# Fitting a nanobody to a RelE/ParE toxin

The starting design is a nanobody that sets all three binding loops against its target, a type II toxin-antitoxin system RelE/ParE family toxin from Sphingorhabdus.

Target sequence: MADVSFSNAAVADLSAIDEYSLAQFGEEIGEAYMYGFDKAFALLRDYPLVGSEAFQYGKNYRCMMHRKHRIFYVVDKDMVLIMRILHHAVDSKRALREVSK

Starting nanobody: QVQLVESGGGLVQAGDSLTLSCAASGRLFRFNAMGWFRQHPGKEREFVASISWDGRSTYYADSVKGRFTISRDDVKNMVYLQMNSLKPEDTAVYYCAAAWGLNPLRSAEEYNYWGQGTQVTVSS

Predicted structure:
Amino acid sequence: MADVSFSNAAVADLSAIDEYSLAQFGEEIGEAYMYGFDKAFALLRDYPLVGSEAFQYGKNYRCMMHRKHRIFYVVDKDMVLIMRILHHAVDSKRALREVSK
Amino acid sequence: QVQLVESGGGLVQAGDSLTLSCAASGRLFRFNAMGWFRQHPGKEREFVASISWDGRSTYYADSVKGRFTISRDDVKNMVYLQMNSLKPEDTAVYYCAAAWGLNPLRSAEEYNYWGQGTQVTVSS
């Protein structure tokens, strides 16, 4: 079972998704969407390698889809760092370069 | 945003048990690790215990290992600190704290949200 943590950018991404979901869909649907992330992160804790390899973004990068978002994360042994949580329409290469700064 | 309110403090005798509660609110509470810290008069806050977002991982300060147990109830949005075999040295104001992330943290600097504190006094 891996240690799972969030980059500062991933925390901001999650907060923005929560705000957007609440505004667009209301409390009930928005809360369900956010609890889906709870399940997704639990899956990564138990199965860090379940996402697709995403070498184009860096060493040990992997990507997992959760509905309309991609969860980008790095795996090193028993450590998972969630780097970004991006809408599938976002330019991932540009957004991930900004995290490394 | 997470709001935290501690309760359950009071005056007890050495050897007694006491349970502290922390009521948490906020839409994203489930994505927070939780911790308990305490502050003795005139001193800095010190780490007591921490628990991961899903309750599977915990850390304890050496001074409380075997006597204190941290737990969480995500249905009620509560965090608990069960304190057994209390000593006069445990007398302090106890604070509940929350941080973004899934894993327990031991440094006060890593916690983003803090409660107002609850007094625990252990008399000999």

Numbering runs sequentially along each chain, without an antibody scheme. All structures and binding effects here come from a predictive model, and none from a bench experiment.

In the binder's CDR1, Leu28 and Phe31 lie against target Met34, while Arg27 forms salt bridges with target Asp18 and Glu31, and Arg30 with target Asp38. In CDR2, Trp53 rests on target Asp38 and Phe41, and Asp54 pairs with target Arg45. CDR3 places Trp100 on target Leu14 and Leu102 on target Phe6.

## The helical face and the neighbouring strand

What happens when the binder takes p.Arg30Met, p.Ser52Asn and p.Asn103Gln together? The design scores far below the starting sequence, and cannot be placed reliably. Ser52 and Asn103 offer little contact to lose, so suspicion falls on methionine, which cannot reproduce the salt bridge from Arg30 to target Asp38.

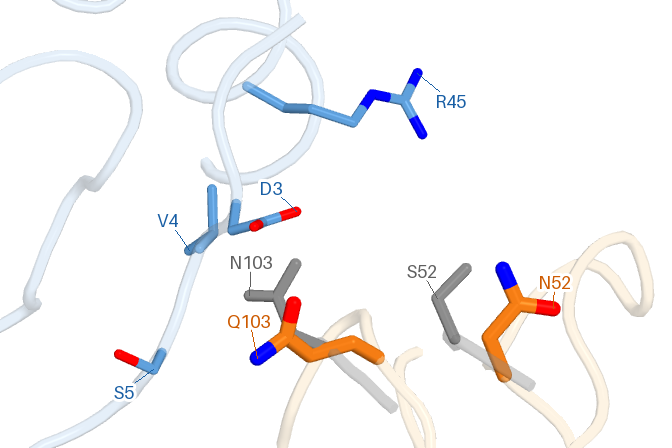
Replacements p.Asn103Gln and p.Ser52Asn near target Asp3, Val4, Ser5 and Arg45, with old side chains gray, new ones orange and target residues blue. Each close-up shows one of several predicted models, with close polar atoms joined by dashes; the description keeps to bonds found in a majority of the models.

How about p.Phe31Gln, p.Arg56Gln and p.Asn103Asp? This is a much poorer predicted binder, with no dependable pose. Of the three original residues, only Phe31 makes substantial contact, against target Leu14 and Met34. A polar amide probably suits that greasy patch badly.

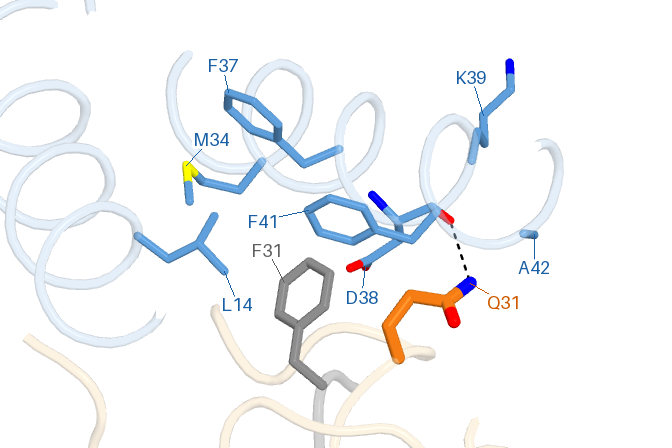
Replacement p.Phe31Gln among target Leu14, Met34, Phe37 and Phe41.

What do p.Leu28Ala and p.Asn103Glu do? They are predicted to be severely damaging, leaving the binder's position uncertain. Leu28 reaches target Asp18 and Met34, and alanine may be too short to fill that space. Glutamate might also be unwelcome near the target's acidic Asp3.

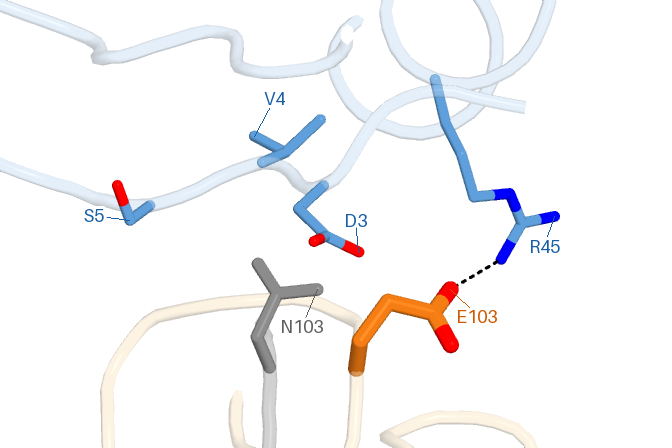
Replacement p.Asn103Glu beside target Asp3, Val4, Ser5 and Arg45.

In CDR3, how do p.Trp100Leu and p.Leu102Tyr fare? The design is predicted to bind more weakly than the start. The original side chains cover target Leu14 and Phe6, respectively. Shrinking one and enlarging the other may spoil the fit, although no trustworthy pose shows how.

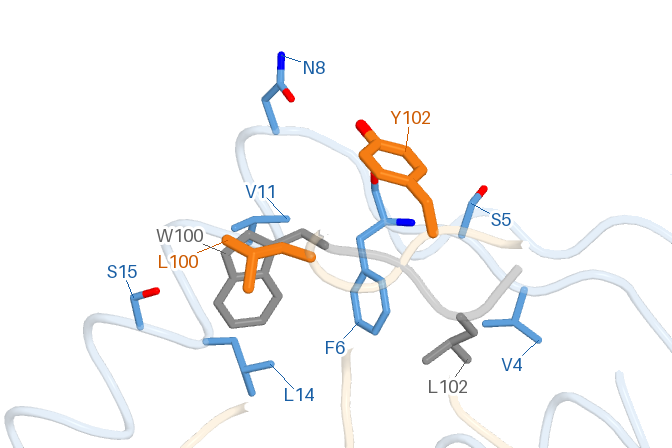
Replacements p.Trp100Leu and p.Leu102Tyr, laid onto the earlier pose near target Phe6, Val11 and Leu14.

What follows from p.Ser52Asn with p.Gly101His? The pair is predicted to be advantageous. Neither original residue has a steady partner, whereas His101 meets target Val11 and Asn52 grazes target Val4. The added surface plausibly outweighs the contact Arg27 loses with target Leu22. Both replacements enter the parent sequence, the best design so far, on which the next is built.

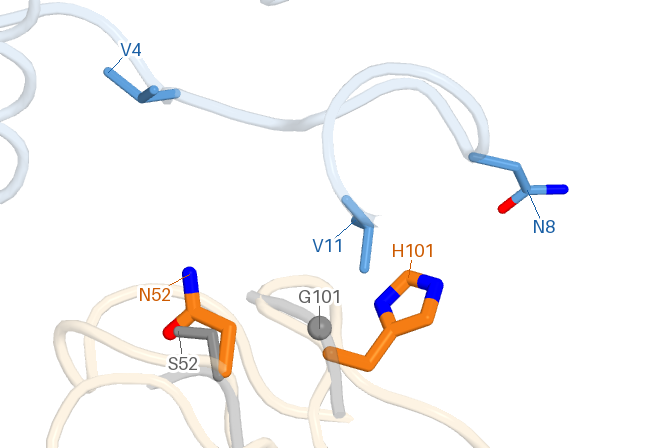
Replacements p.Gly101His and p.Ser52Asn near target Val4, Asn8 and Val11, with the old binder laid onto the new pose.

## Around target Met34 and Arg45

How does the interface respond to the charges of p.Leu28Arg and p.Trp100Asp? The design scores far below the parent sequence and has no convincing placement. In the parent, Leu28 now lies on target Glu31, Met34 and Tyr35, and Trp100 on target Ser15 and Met34. Stripping water from charged groups to seat them against methionine is probably costly.

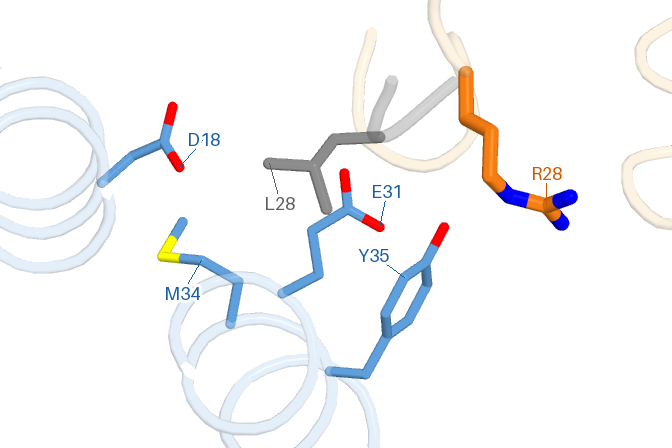
Replacement p.Leu28Arg, laid onto the earlier pose beside target Asp18, Glu31, Met34 and Tyr35.

And p.Leu28Ile with p.Arg56Asn? The result is a poorer predicted binder. Ile28 sits on target Leu14, Ser15 and Asp18, away from leucine's patch, and Asn56 gives up arginine's contacts with target Met1 and Arg45. Since binder Arg27, Trp53 and Asn103 all gain packing, the contacts do not readily explain the decline.

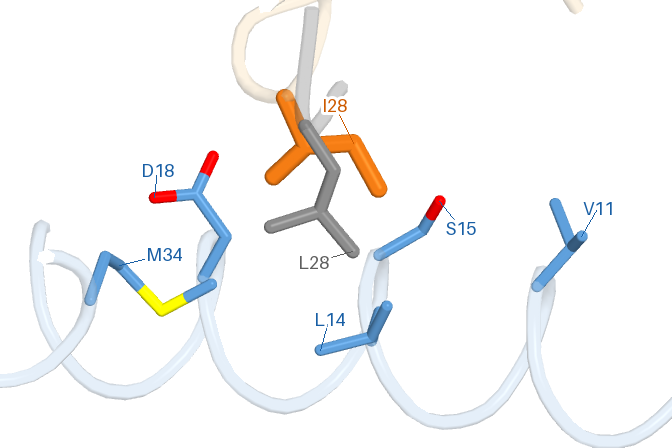
Replacement p.Leu28Ile near target Leu14, Ser15 and Asp18, with the old binder laid onto the new pose.

What should we expect of p.Phe29Arg and p.Arg56Leu? Together they are predicted to be very damaging, and the docking becomes uncertain. Phe29 has no steady target contact, so its ring may instead support the shape of CDR1. Removing Arg56 from beside target Met1 and Arg45 could also contribute.

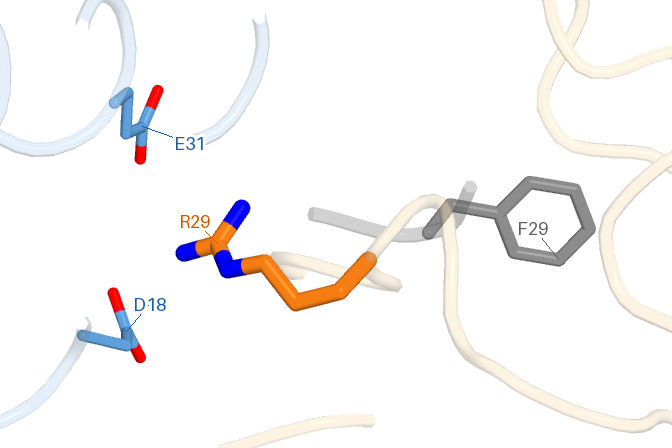
Replacement p.Phe29Arg, laid onto the earlier pose near target Asp18 and Glu31.

Where do three tyrosines, p.Arg30Tyr, p.Phe31Tyr and p.Asn103Tyr, take us? To a design predicted to bind far more weakly, without a reliable pose. Tyrosine cannot replace the charge pairing of Arg30 with target Asp38. Its bulk may also disturb Phe31's seat on target Met34 and Asp38, or Asn103's hydrogen bond to the backbone of target Phe6.

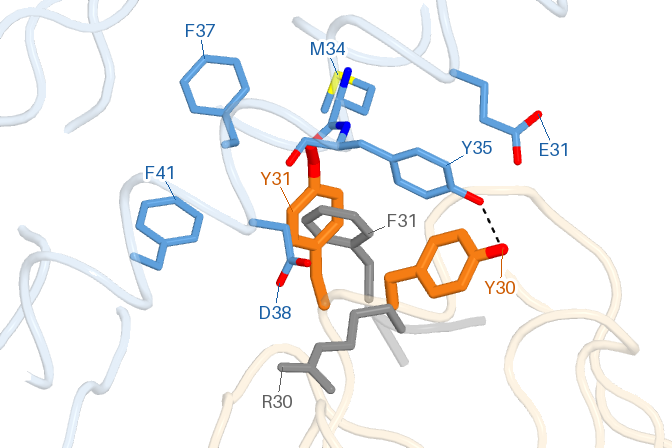
Replacements p.Arg30Tyr and p.Phe31Tyr against target Met34, Tyr35, Phe37 and Asp38.

What comes of p.Ala33Ser, p.Arg56Gly and p.Ala108Pro? This design scores above the parent sequence, and all three are kept. None of the new residues steadily touches the toxin, but glycine removes a positive charge close to target Arg45. Meanwhile Arg27 gains packing with target Asp18, Trp53 meets target Ala42, and Arg30 hydrogen-bonds to the backbone of target Met34. Relieved repulsion may help, yet other designs lacking Arg56 fare poorly, so the credit stays with the trio.

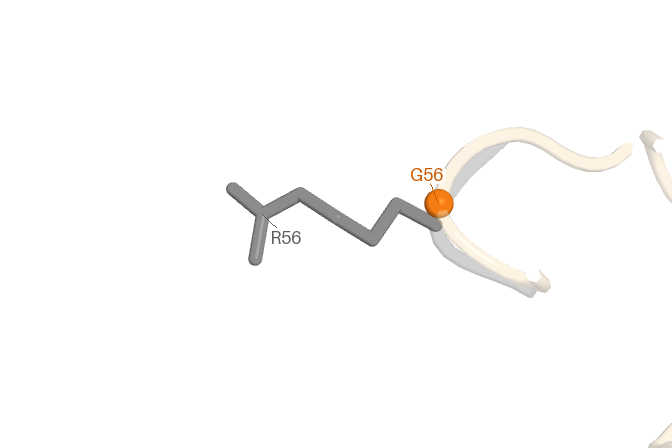
Replacement p.Arg56Gly, with the old binder laid onto the new pose and no target residue close enough to draw.

## The hydrophobic patch and its polar rim

How do two isoleucines, p.Leu28Ile and p.Phe31Ile, compare with the parent sequence? They score far below it, and no clear pose emerges. In the parent, Leu28 contacts target Leu14, Ser15 and Asp18, while Phe31 nestles among target Leu14, Phe37, Asp38 and Phe41. Isoleucine branches close to the backbone, and two such residues may fit this loop awkwardly.

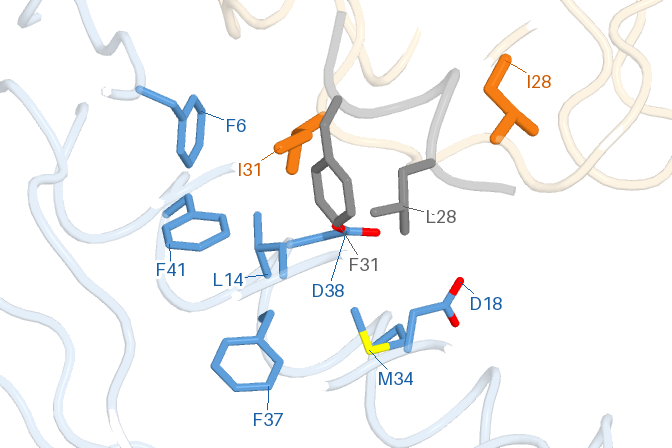
Replacements p.Leu28Ile and p.Phe31Ile facing target Leu14, Asp18, Phe37 and Phe41.

What about p.Asn32Leu with p.Trp100Tyr? The pair is predicted to be tolerated, scoring about level, so the parent sequence stays. Position 32 makes no steady contact either way. Tyr100 keeps tryptophan's packing against target Phe6 and Val11, but loses target Leu14 and the backbone hydrogen bond to target Phe6. The Asp54 salt bridge and Leu28's contact with target Asp18 also disappear, at little apparent net cost.

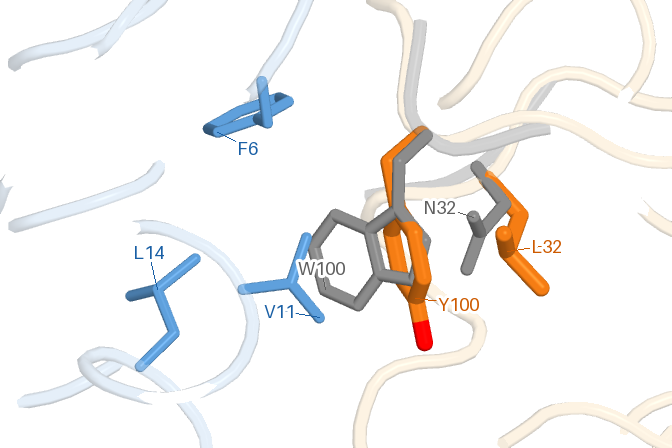
Replacements p.Trp100Tyr and p.Asn32Leu, with target Phe6, Val11 and Leu14.

Which way do p.Arg27Gln and p.Leu102Trp move the prediction? Toward much weaker binding, with the placement unresolved. Glutamine lacks the charge that pairs Arg27 with target Asp18. Leu102 fits among target Val4, Phe6 and Phe41 and shares a backbone hydrogen bond with that valine, an arrangement that tryptophan may crowd.

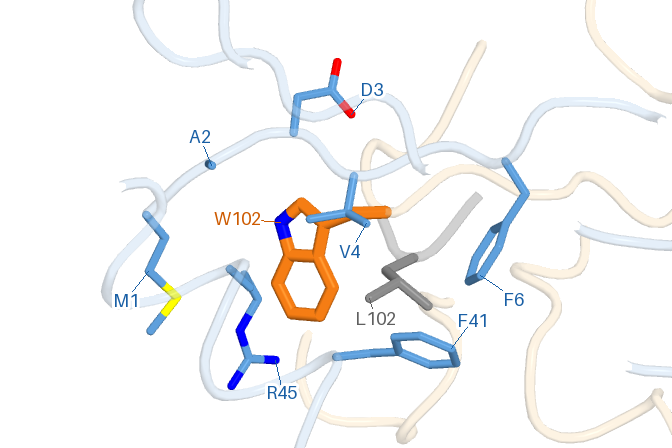
Replacement p.Leu102Trp, laid onto the earlier pose among target Val4, Phe6 and Phe41.

What if p.Trp100Tyr comes with p.Trp53Ser? We get a better predicted binder, and both replacements carry forward. Ser53 gives up tryptophan's contacts with target Asp38 and Ala42, while Tyr100 retains the backbone bond to target Phe6 and lies against it and target Val11. Phe31 gains target Met34, though Arg30 loses its bond there and Leu28 leaves target Asp18. A smaller residue at 53 may let the loops settle differently, but neither replacement is tested alone.

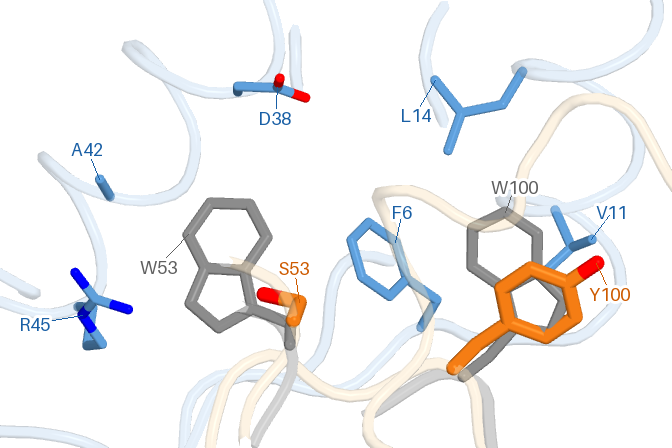
Replacements p.Trp100Tyr and p.Trp53Ser, with target Phe6, Val11, Asp38 and Ala42.

How does p.Asn32Leu fare alongside p.Asn52Ser, which restores the starting serine? The design is predicted to bind more tightly and becomes the parent sequence. Asn52 only brushes target Arg45, and neither new residue has a steady target partner. Arg30, however, gains a salt bridge with target Glu31, suggesting an indirect effect through loop shape.

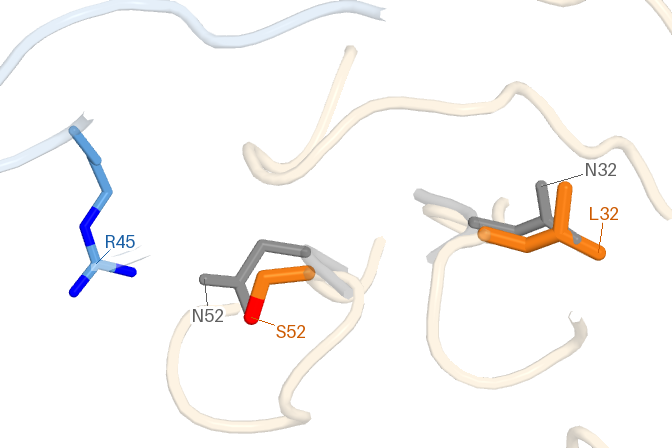
Replacements p.Asn52Ser and p.Asn32Leu, with target Arg45.

What is the effect of p.Leu28Met, p.Arg30His and p.Phe31Ile? They are predicted to be tolerated, with about the same result as the parent sequence, and are not adopted. Met28 keeps leucine's contacts and adds target Asp18, where Arg27 loses packing. His30 trades arginine's salt bridges for a hydrogen bond to target Asp38. Ile31 holds target Leu14 and Phe41 and gains target Phe6, but leaves target Met34, Phe37 and Asp38. Isoleucine at 31 can therefore be accommodated in some company.

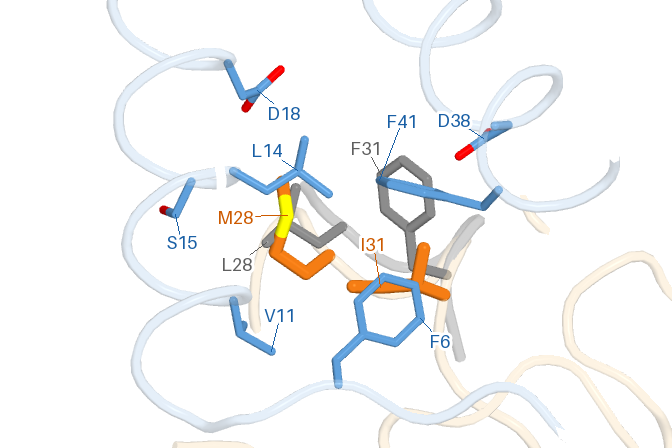
Replacements p.Phe31Ile and p.Leu28Met near target Phe6, Leu14, Asp18 and Phe41.

Along the strand, what do p.Tyr100Leu and p.His101Tyr bring? A design that scores far below the parent sequence. Leu100 keeps target Val11 but exchanges packing against target Phe6 for a backbone hydrogen bond. His101 by now lies along target Asp3, Val4 and Ser5, hydrogen-bonding to the aspartate; tyrosine loses that bond and the valine contact. The losses at either position could underlie the drop.

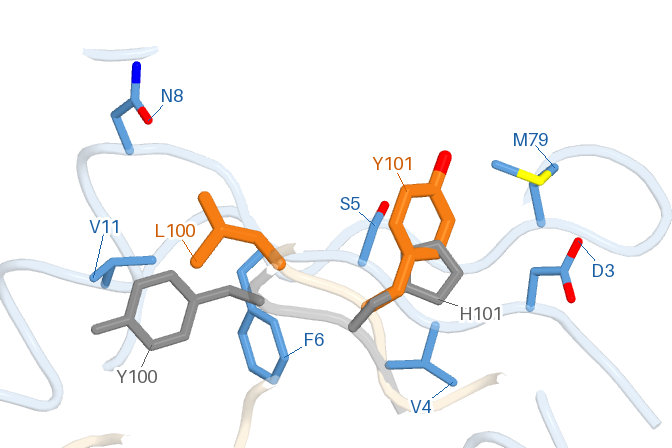
Replacements p.His101Tyr and p.Tyr100Leu beside target Asp3, Val4, Ser5, Phe6 and Val11.

## The whole interface

The best design overall is the one produced by p.Asn32Leu and p.Asn52Ser. It scores far above the start and has a confidently predicted interface. Its net replacements are p.Asn32Leu, p.Ala33Ser, p.Trp53Ser, p.Arg56Gly, p.Trp100Tyr, p.Gly101His and p.Ala108Pro.

Its sequence: QVQLVESGGGLVQAGDSLTLSCAASGRLFRFLSMGWFRQHPGKEREFVASISSDGGSTYYADSVKGRFTISRDDVKNMVYLQMNSLKPEDTAVYYCAAAYHLNPLRSPEEYNYWGQGTQVTVSS

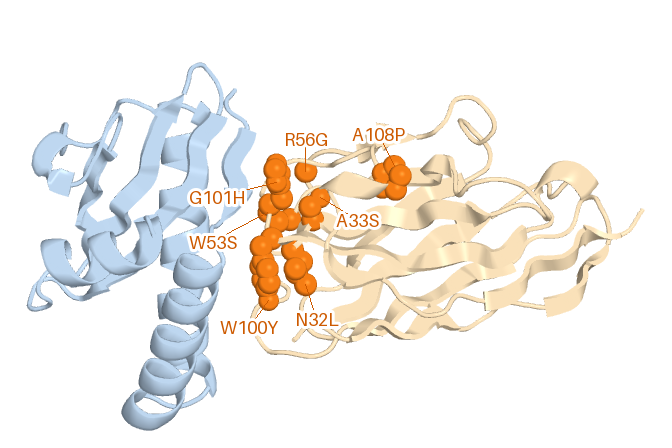
The final complex, with the target pale blue, the binder pale orange and side chains that differ from the start as orange spheres.

What, then, does this toxin want? On its helices, the predictions favor a CDR1 that combines positive charge with hydrophobic packing. Arg27 pairs with target Asp18, and Arg30 with target Glu31 and Asp38. Leu28 covers target Leu14, and Phe31 fills the patch around target Met34, Phe37 and Phe41. Met28, His30 and Ile31 are tolerated as a set.

Along the strand, the predictions favor an aromatic residue at binder position 100 against target Phe6 and Val11, histidine at 101 bonding to target Asp3, and leucine at 102, whose backbone pairs with target Val4. Asn103 adds hydrogen bonds to the backbone of target Ala2 and Val4. In CDR2, Asp54 meets target Arg45, and small residues suffice at 53 and 56.

Because every design combines replacements, the warnings are inferences. The predictions argue against putting polar, charged or tiny side chains in place of the binder's hydrophobic residues at 28, 29 and 31. They also disfavor isoleucine at 28, leucine or aspartate at 100, bulky rings at 102, and giving up Asn103.